User: A glutamate on one helix of my target is ringed by the heavy-chain loops of an antibody Fv. The target is a DUF1330 domain-containing protein from a Chloroflexota bacterium, possibly just one domain of it.

Target: MILYTTEVTDEALHAEYRSRVAALLEAEGGKFVARGSVVEASDGETAVQRRIAVMEFPTVEQARAWIGPQSEPEHAAVRELRERASNSISFVIEGT

Starting Fv: VH: QVQLVESGGGVVQPGRSLRLSCAASGFTFSRYMMHWVRQTTGKGLEWVAIIFLSGGYTYYADSVKGRLTISRDNSKNTLYLQMNSLRVEDTALYYCAREYIHYYEDGQPFDIWGQGTMVTVSS VL: DIQMTQSPSTLSASVGDRVTITCRASQSVFSSLAWYQQKPGKAPNLLIYKASSLYSGVPSRFSGSGSGTEFTLTISSLQPDDFATYYCQQGYYYYTFGQGTRVEIK

How do they meet?

Model: That glutamate is E16. The heavy chain covers its helix and reaches a loop at Q49, while the light chain meets the helix farther along and the strand from F32 to R35. All structures and outcomes here are computed, with no experiment behind them. Binder residues carry H: or L:, target residues have no prefix, and numbering is sequential along each chain.

User: What does M to L at position H:33 do?

Model: It ranks worse, so the starting design remains the current lead. Leucine lies against A15 and E16 just as methionine does, and the contacts don't explain the drop.

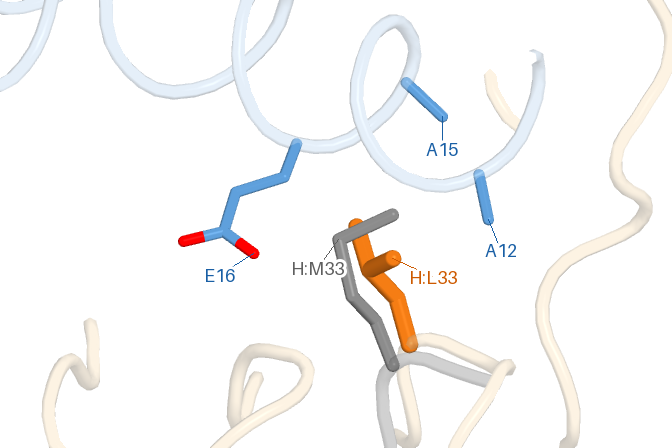
M to L at position H:33 beside A12, A15 and E16, with the old side chain gray, the new one orange and target residues blue. Each close-up shows one of several predicted models, with close polar atoms joined by dashes; the text counts only contacts that most of the models share.

User: What about Y to H at position H:57, Y to F at H:104, Y to L at L:92 and Y to Q at L:93?

Model: This candidate comes out far behind in the prediction and is dropped. In the current lead, H:Y57 rests on R20, H:Y104 on S37, L:Y92 on F32 and R35, and L:Y93 on A23 and E26. The mutant cannot be placed reliably, so its contacts are unknown.

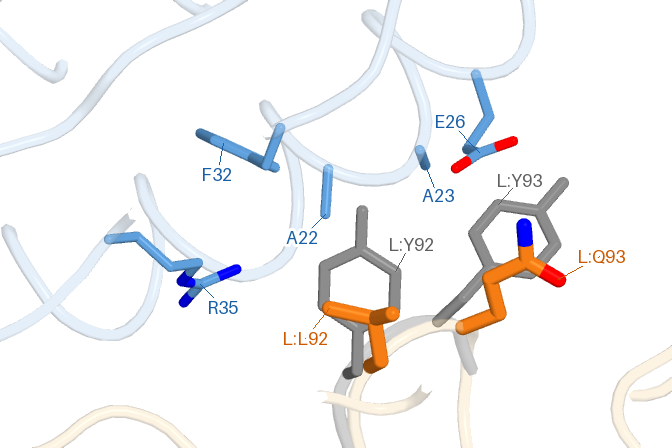
Y to L at position L:92 and Y to Q at L:93, laid onto the earlier pose near A23, E26, F32 and R35.

User: And F to L at position L:30?

Model: It is expected to be a stronger binder and becomes the current lead. Phenylalanine touches F32 and V33, whereas leucine touches F32, A34 and R35. H:D106 and L:S32 gain hydrogen bonds to R35, and H:Q108 meets S19. The smaller side chain may let neighboring loops settle closer to the strand.

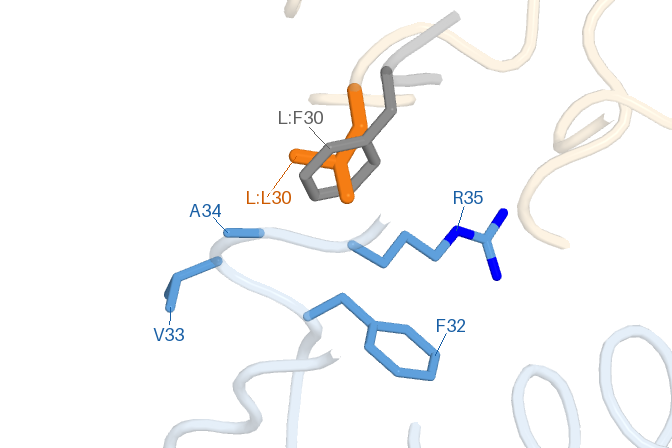
F to L at position L:30, with F32, V33, A34 and R35.

User: Suppose CDR-H3 takes H to K at position H:102, Y to K at H:103, Y to G at H:104 and E to V at H:105?

Model: The set ranks better and is carried forward. H:Y103 spreads across V8, E11, S37 and Q49 to R51, while lysine contacts only Q49. H:G104 merely grazes S37, where tyrosine sat, and H:102 stays marginal. H:V105 keeps the backbone hydrogen bond to R18, H:D106 gains a salt bridge to R18, and H:Q108 leaves S19. A more positive loop may suit the acidic E11, but no single mutation can take the credit.

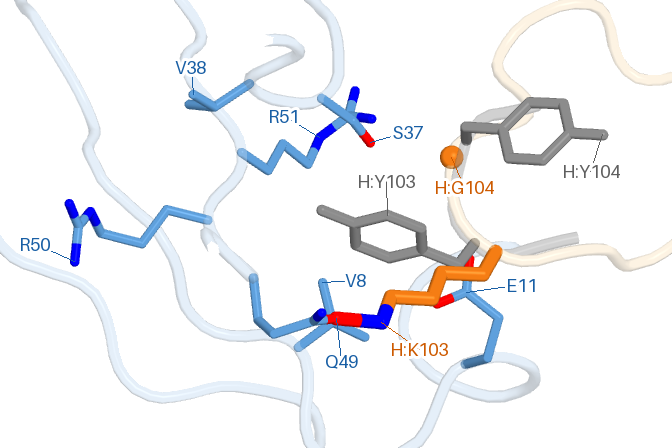
Y to K at position H:103 and Y to G at H:104, with E11, S37, Q49, R50 and R51.

User: How does G to L at position L:91 fare?

Model: It ranks about the same, and glycine stays. Either residue only skims R35, so the added bulk seems to find little to hold.

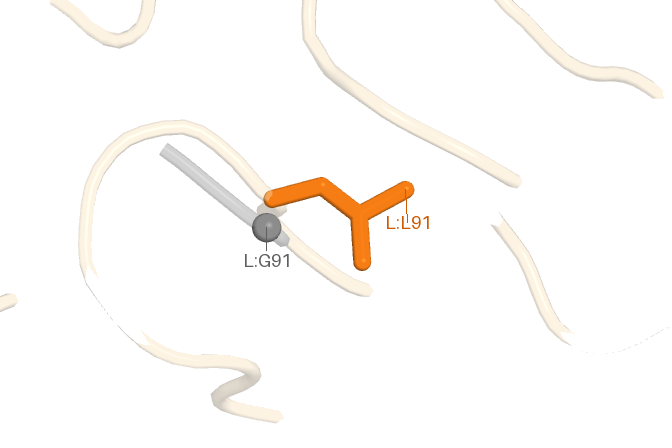
G to L at position L:91, with no target residue near enough to draw.

User: And Y to L at position L:93?

Model: This mutation is computed to be favorable and joins the current lead. Leucine covers A23 and E26 as tyrosine does, while L:L30 leaves F32 and V33 and H:D106 stops leaning on R35. A compact nonpolar group may fit better over the small A23, though the contacts show no clear cause.

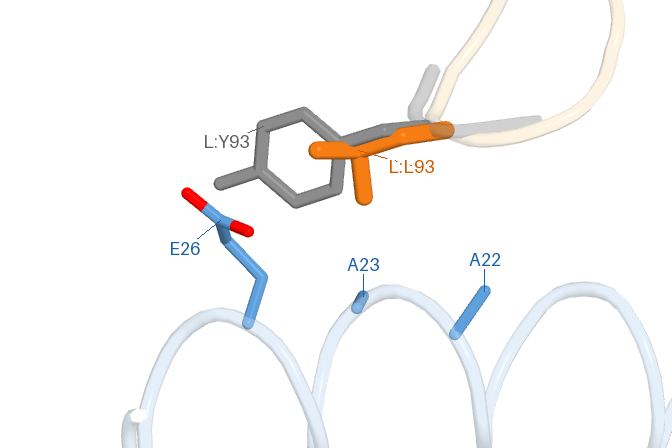
Y to L at position L:93, with A22, A23 and E26.

User: What does M to L at position H:33 do in this background?

Model: It comes out level in the prediction, so methionine stays. Both residues again touch A15 and E16. H:Q108 settles against S19, but its hydrogen bond to A15 goes, as does that of H:V105 to R18.

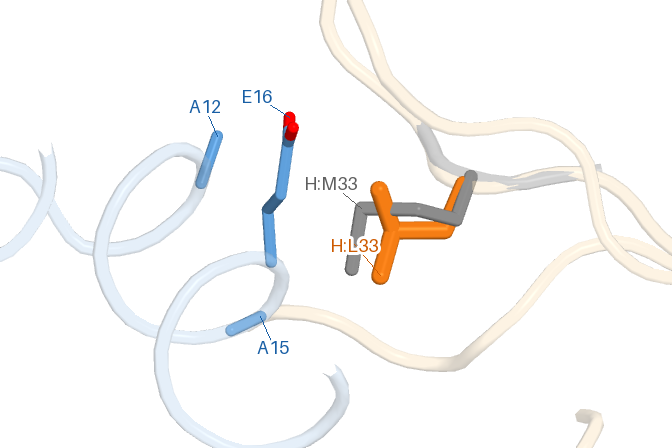
M to L at position H:33, with A12, A15 and E16.

User: What about Y to L at position L:92 alone?

Model: The ranking is essentially unchanged, and tyrosine is kept. It lies against F32 and R35 and hydrogen-bonds to the F32 backbone, whereas leucine only brushes them. H:D106 trades its salt bridge with R18 for one with R35, which may offset the loss.

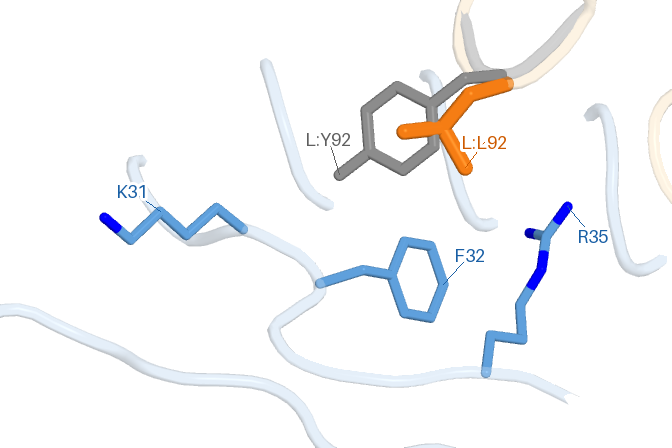
Y to L at position L:92, with K31, F32 and R35.

User: Take F to W at position H:52, Y to N at H:59, I to L at H:101 and G to R at L:91. What happens?

Model: That candidate is expected to be a much weaker binder and is set aside. H:W52 keeps E16 and R20, hydrogen-bonds to S19 and reaches the target's L81. However, H:N59 loses tyrosine's hold on R20 and A23, H:L101 loses A15, and L:R91 finds no stable partner. H:Q108 also swaps its hydrogen bonds to A15 and S19 for one to R18. Poorer coverage of the helix is a plausible shared cause.

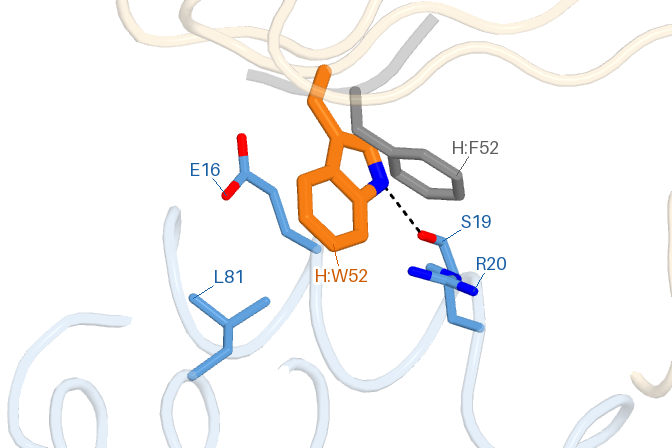
F to W at position H:52, with target residues E16, S19, R20 and L81.

User: And Y to N at position H:59, K to P at H:103, S to T at L:32 and Y to L at L:92?

Model: Together they rank worse, so the current lead stands. H:N59 again lets go of R20 and A23, and H:P103 touches E11 instead of Q49. The hydrogen bonds from L:S32 to R35 and L:Y92 to F32 both disappear. Losses on helix and strand may add up.

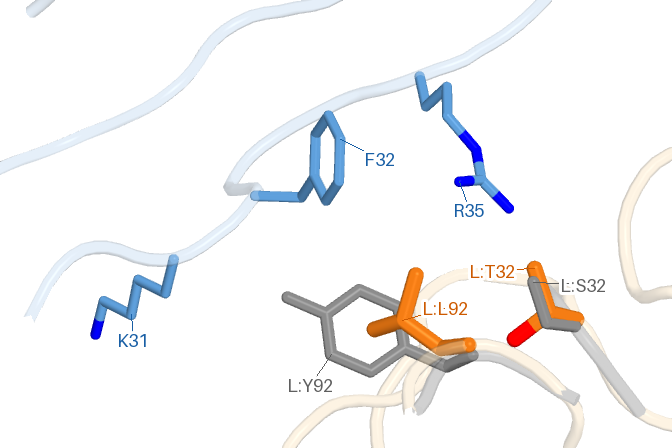
Y to L at position L:92 and S to T at L:32, with K31, F32 and R35.

User: How about R to W at position H:31, F to Q at H:52, L to R at H:53 and Y to I at L:94?

Model: The combination is computed to be highly unfavorable and is not kept. It removes the H:R31 salt bridge to D10 and replaces side chains lining the helix: H:F52 on E16, S19 and R20, H:L53 on A12 and L13, and L:Y94 on A23. No dependable pose shows what the replacements do.

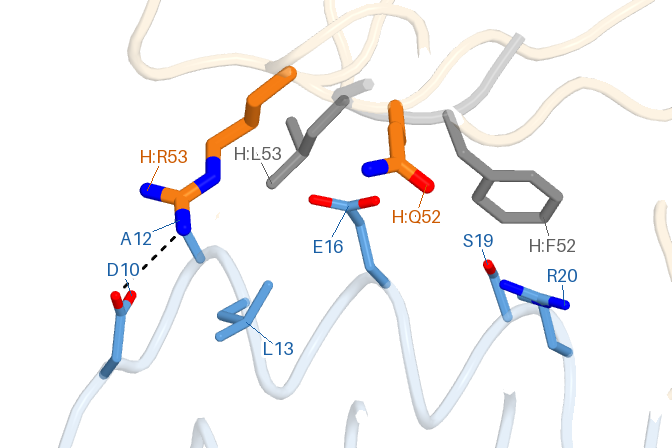
L to R at position H:53 and F to Q at H:52, with A12, L13, E16, S19 and R20.

User: What follows from V to L at position H:105, S to Y at L:32, and Y to F at both L:94 and L:95?

Model: They rank far worse, leaving the current lead in place. H:L105 keeps the backbone bond to R18, L:Y32 still bonds to R35, and L:F94 still touches A23. Lacking a hydroxyl, L:F95 loses the bond to S19, and the H:D106 salt bridge to R18 also goes. Those losses, or crowding near R35, could be responsible.

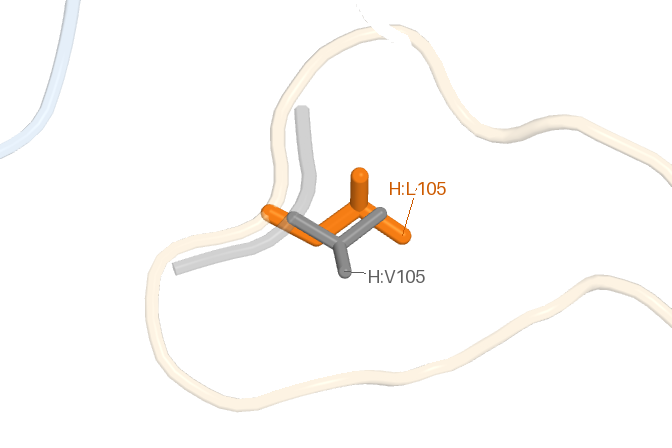
V to L at position H:105, with no target residue within drawing range.

User: And I to V at position H:101, K to P at H:103, L to F at L:30 and Y to L at L:92?

Model: This candidate comes out behind in the prediction and is dropped. H:V101 loses A15, and H:P103 scarcely reaches Q49. L:F30 covers more of the strand than leucine, yet the hydrogen bonds from L:S32 to R35 and L:Y92 to F32 vanish. That fits the idea that a ring at L:30 hinders its neighbors, without isolating it.

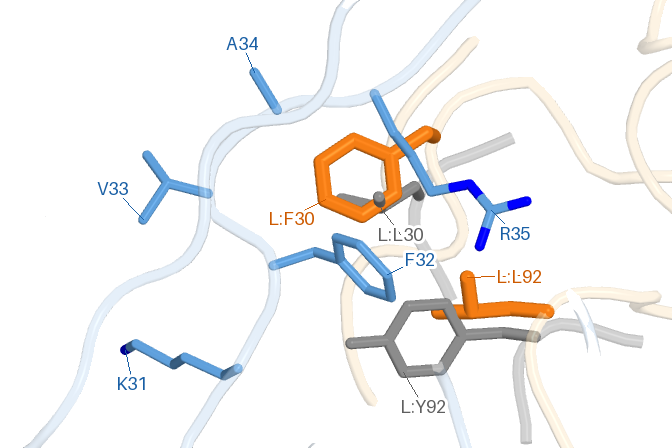
L to F at position L:30 and Y to L at L:92, with F32, V33, A34 and R35.

User: What does F to L at position H:52 do?

Model: A weaker binder is expected, so phenylalanine stays. Leucine keeps E16 and R20 but misses S19. H:Y57 gains a hydrogen bond to R20, but H:Y59 leaves that residue and H:Q108 loses its bonds to A15 and S19. The broad ring probably helps seat the helix.

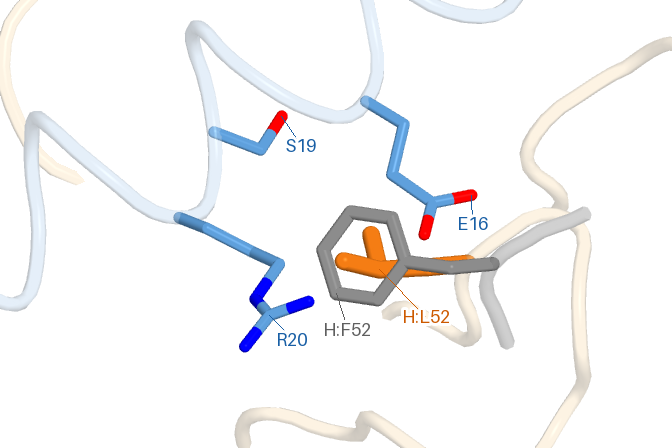
F to L at position H:52, with E16, S19 and R20.

User: And Y to Q at position H:59, V to A at H:105, S to F at L:32 and Y to F at L:92?

Model: The prediction puts this set far behind, and it is not adopted. H:Q59 only grazes tyrosine's partners R20 and A23, while H:A105 retains the backbone bond to R18. L:F32 and L:F92 still touch the strand but lack the hydroxyls that bonded to R35 and F32, which may contribute to the fall.

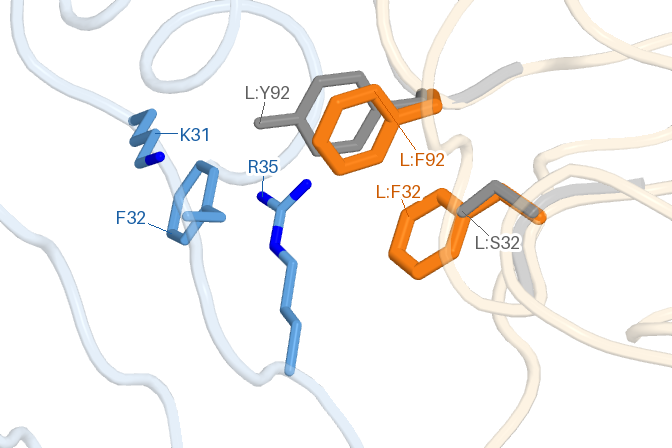
Y to F at position L:92 and S to F at L:32, with target residues K31, F32 and R35.

User: Which design is best overall?

Model: The one carrying L:L30, L:L93, H:K102, H:K103, H:G104 and H:V105. It ranks far better than the start, and its predicted interface is moderately confident.

Its sequence: VH: QVQLVESGGGVVQPGRSLRLSCAASGFTFSRYMMHWVRQTTGKGLEWVAIIFLSGGYTYYADSVKGRLTISRDNSKNTLYLQMNSLRVEDTALYYCAREYIKKGVDGQPFDIWGQGTMVTVSS VL: DIQMTQSPSTLSASVGDRVTITCRASQSVLSSLAWYQQKPGKAPNLLIYKASSLYSGVPSRFSGSGSGTEFTLTISSLQPDDFATYYCQQGYLYYTFGQGTRVEIK

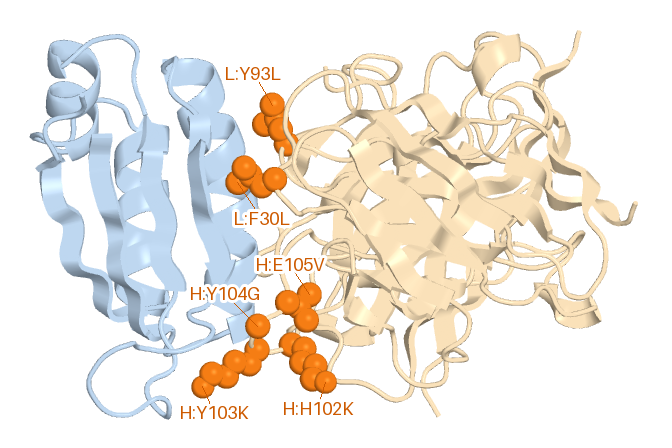
The whole final complex, target pale blue and binder pale orange, with side chains that differ from the start as orange spheres.

User: What does this target want from a binder?

Model: Along the helix, the predictions favor nonpolar and aromatic cover from H:M33, H:F52, H:L53, H:Y57, H:Y59 and H:I101, with the clearest evidence for phenylalanine at H:52. They prefer leucine to the original rings at L:30 and L:93, and favor the lysine-bearing CDR-H3 stretch as a unit.

Polar partners complete the modelled interface: H:R31 with D10, H:D106 with R18 and R51, H:Q108 and L:Y95 with S19, L:S32 with R35, and L:Y92 with the F32 backbone, though leucine alone is tolerated at L:92.

The predictions argue against shrinking H:F52 to leucine and offer no gain for leucine at H:33 or L:91. They also disfavor candidates that replace H:Y59, enlarge L:S32 or strip the hydroxyl from L:Y95, although those warnings rest only on combined mutations.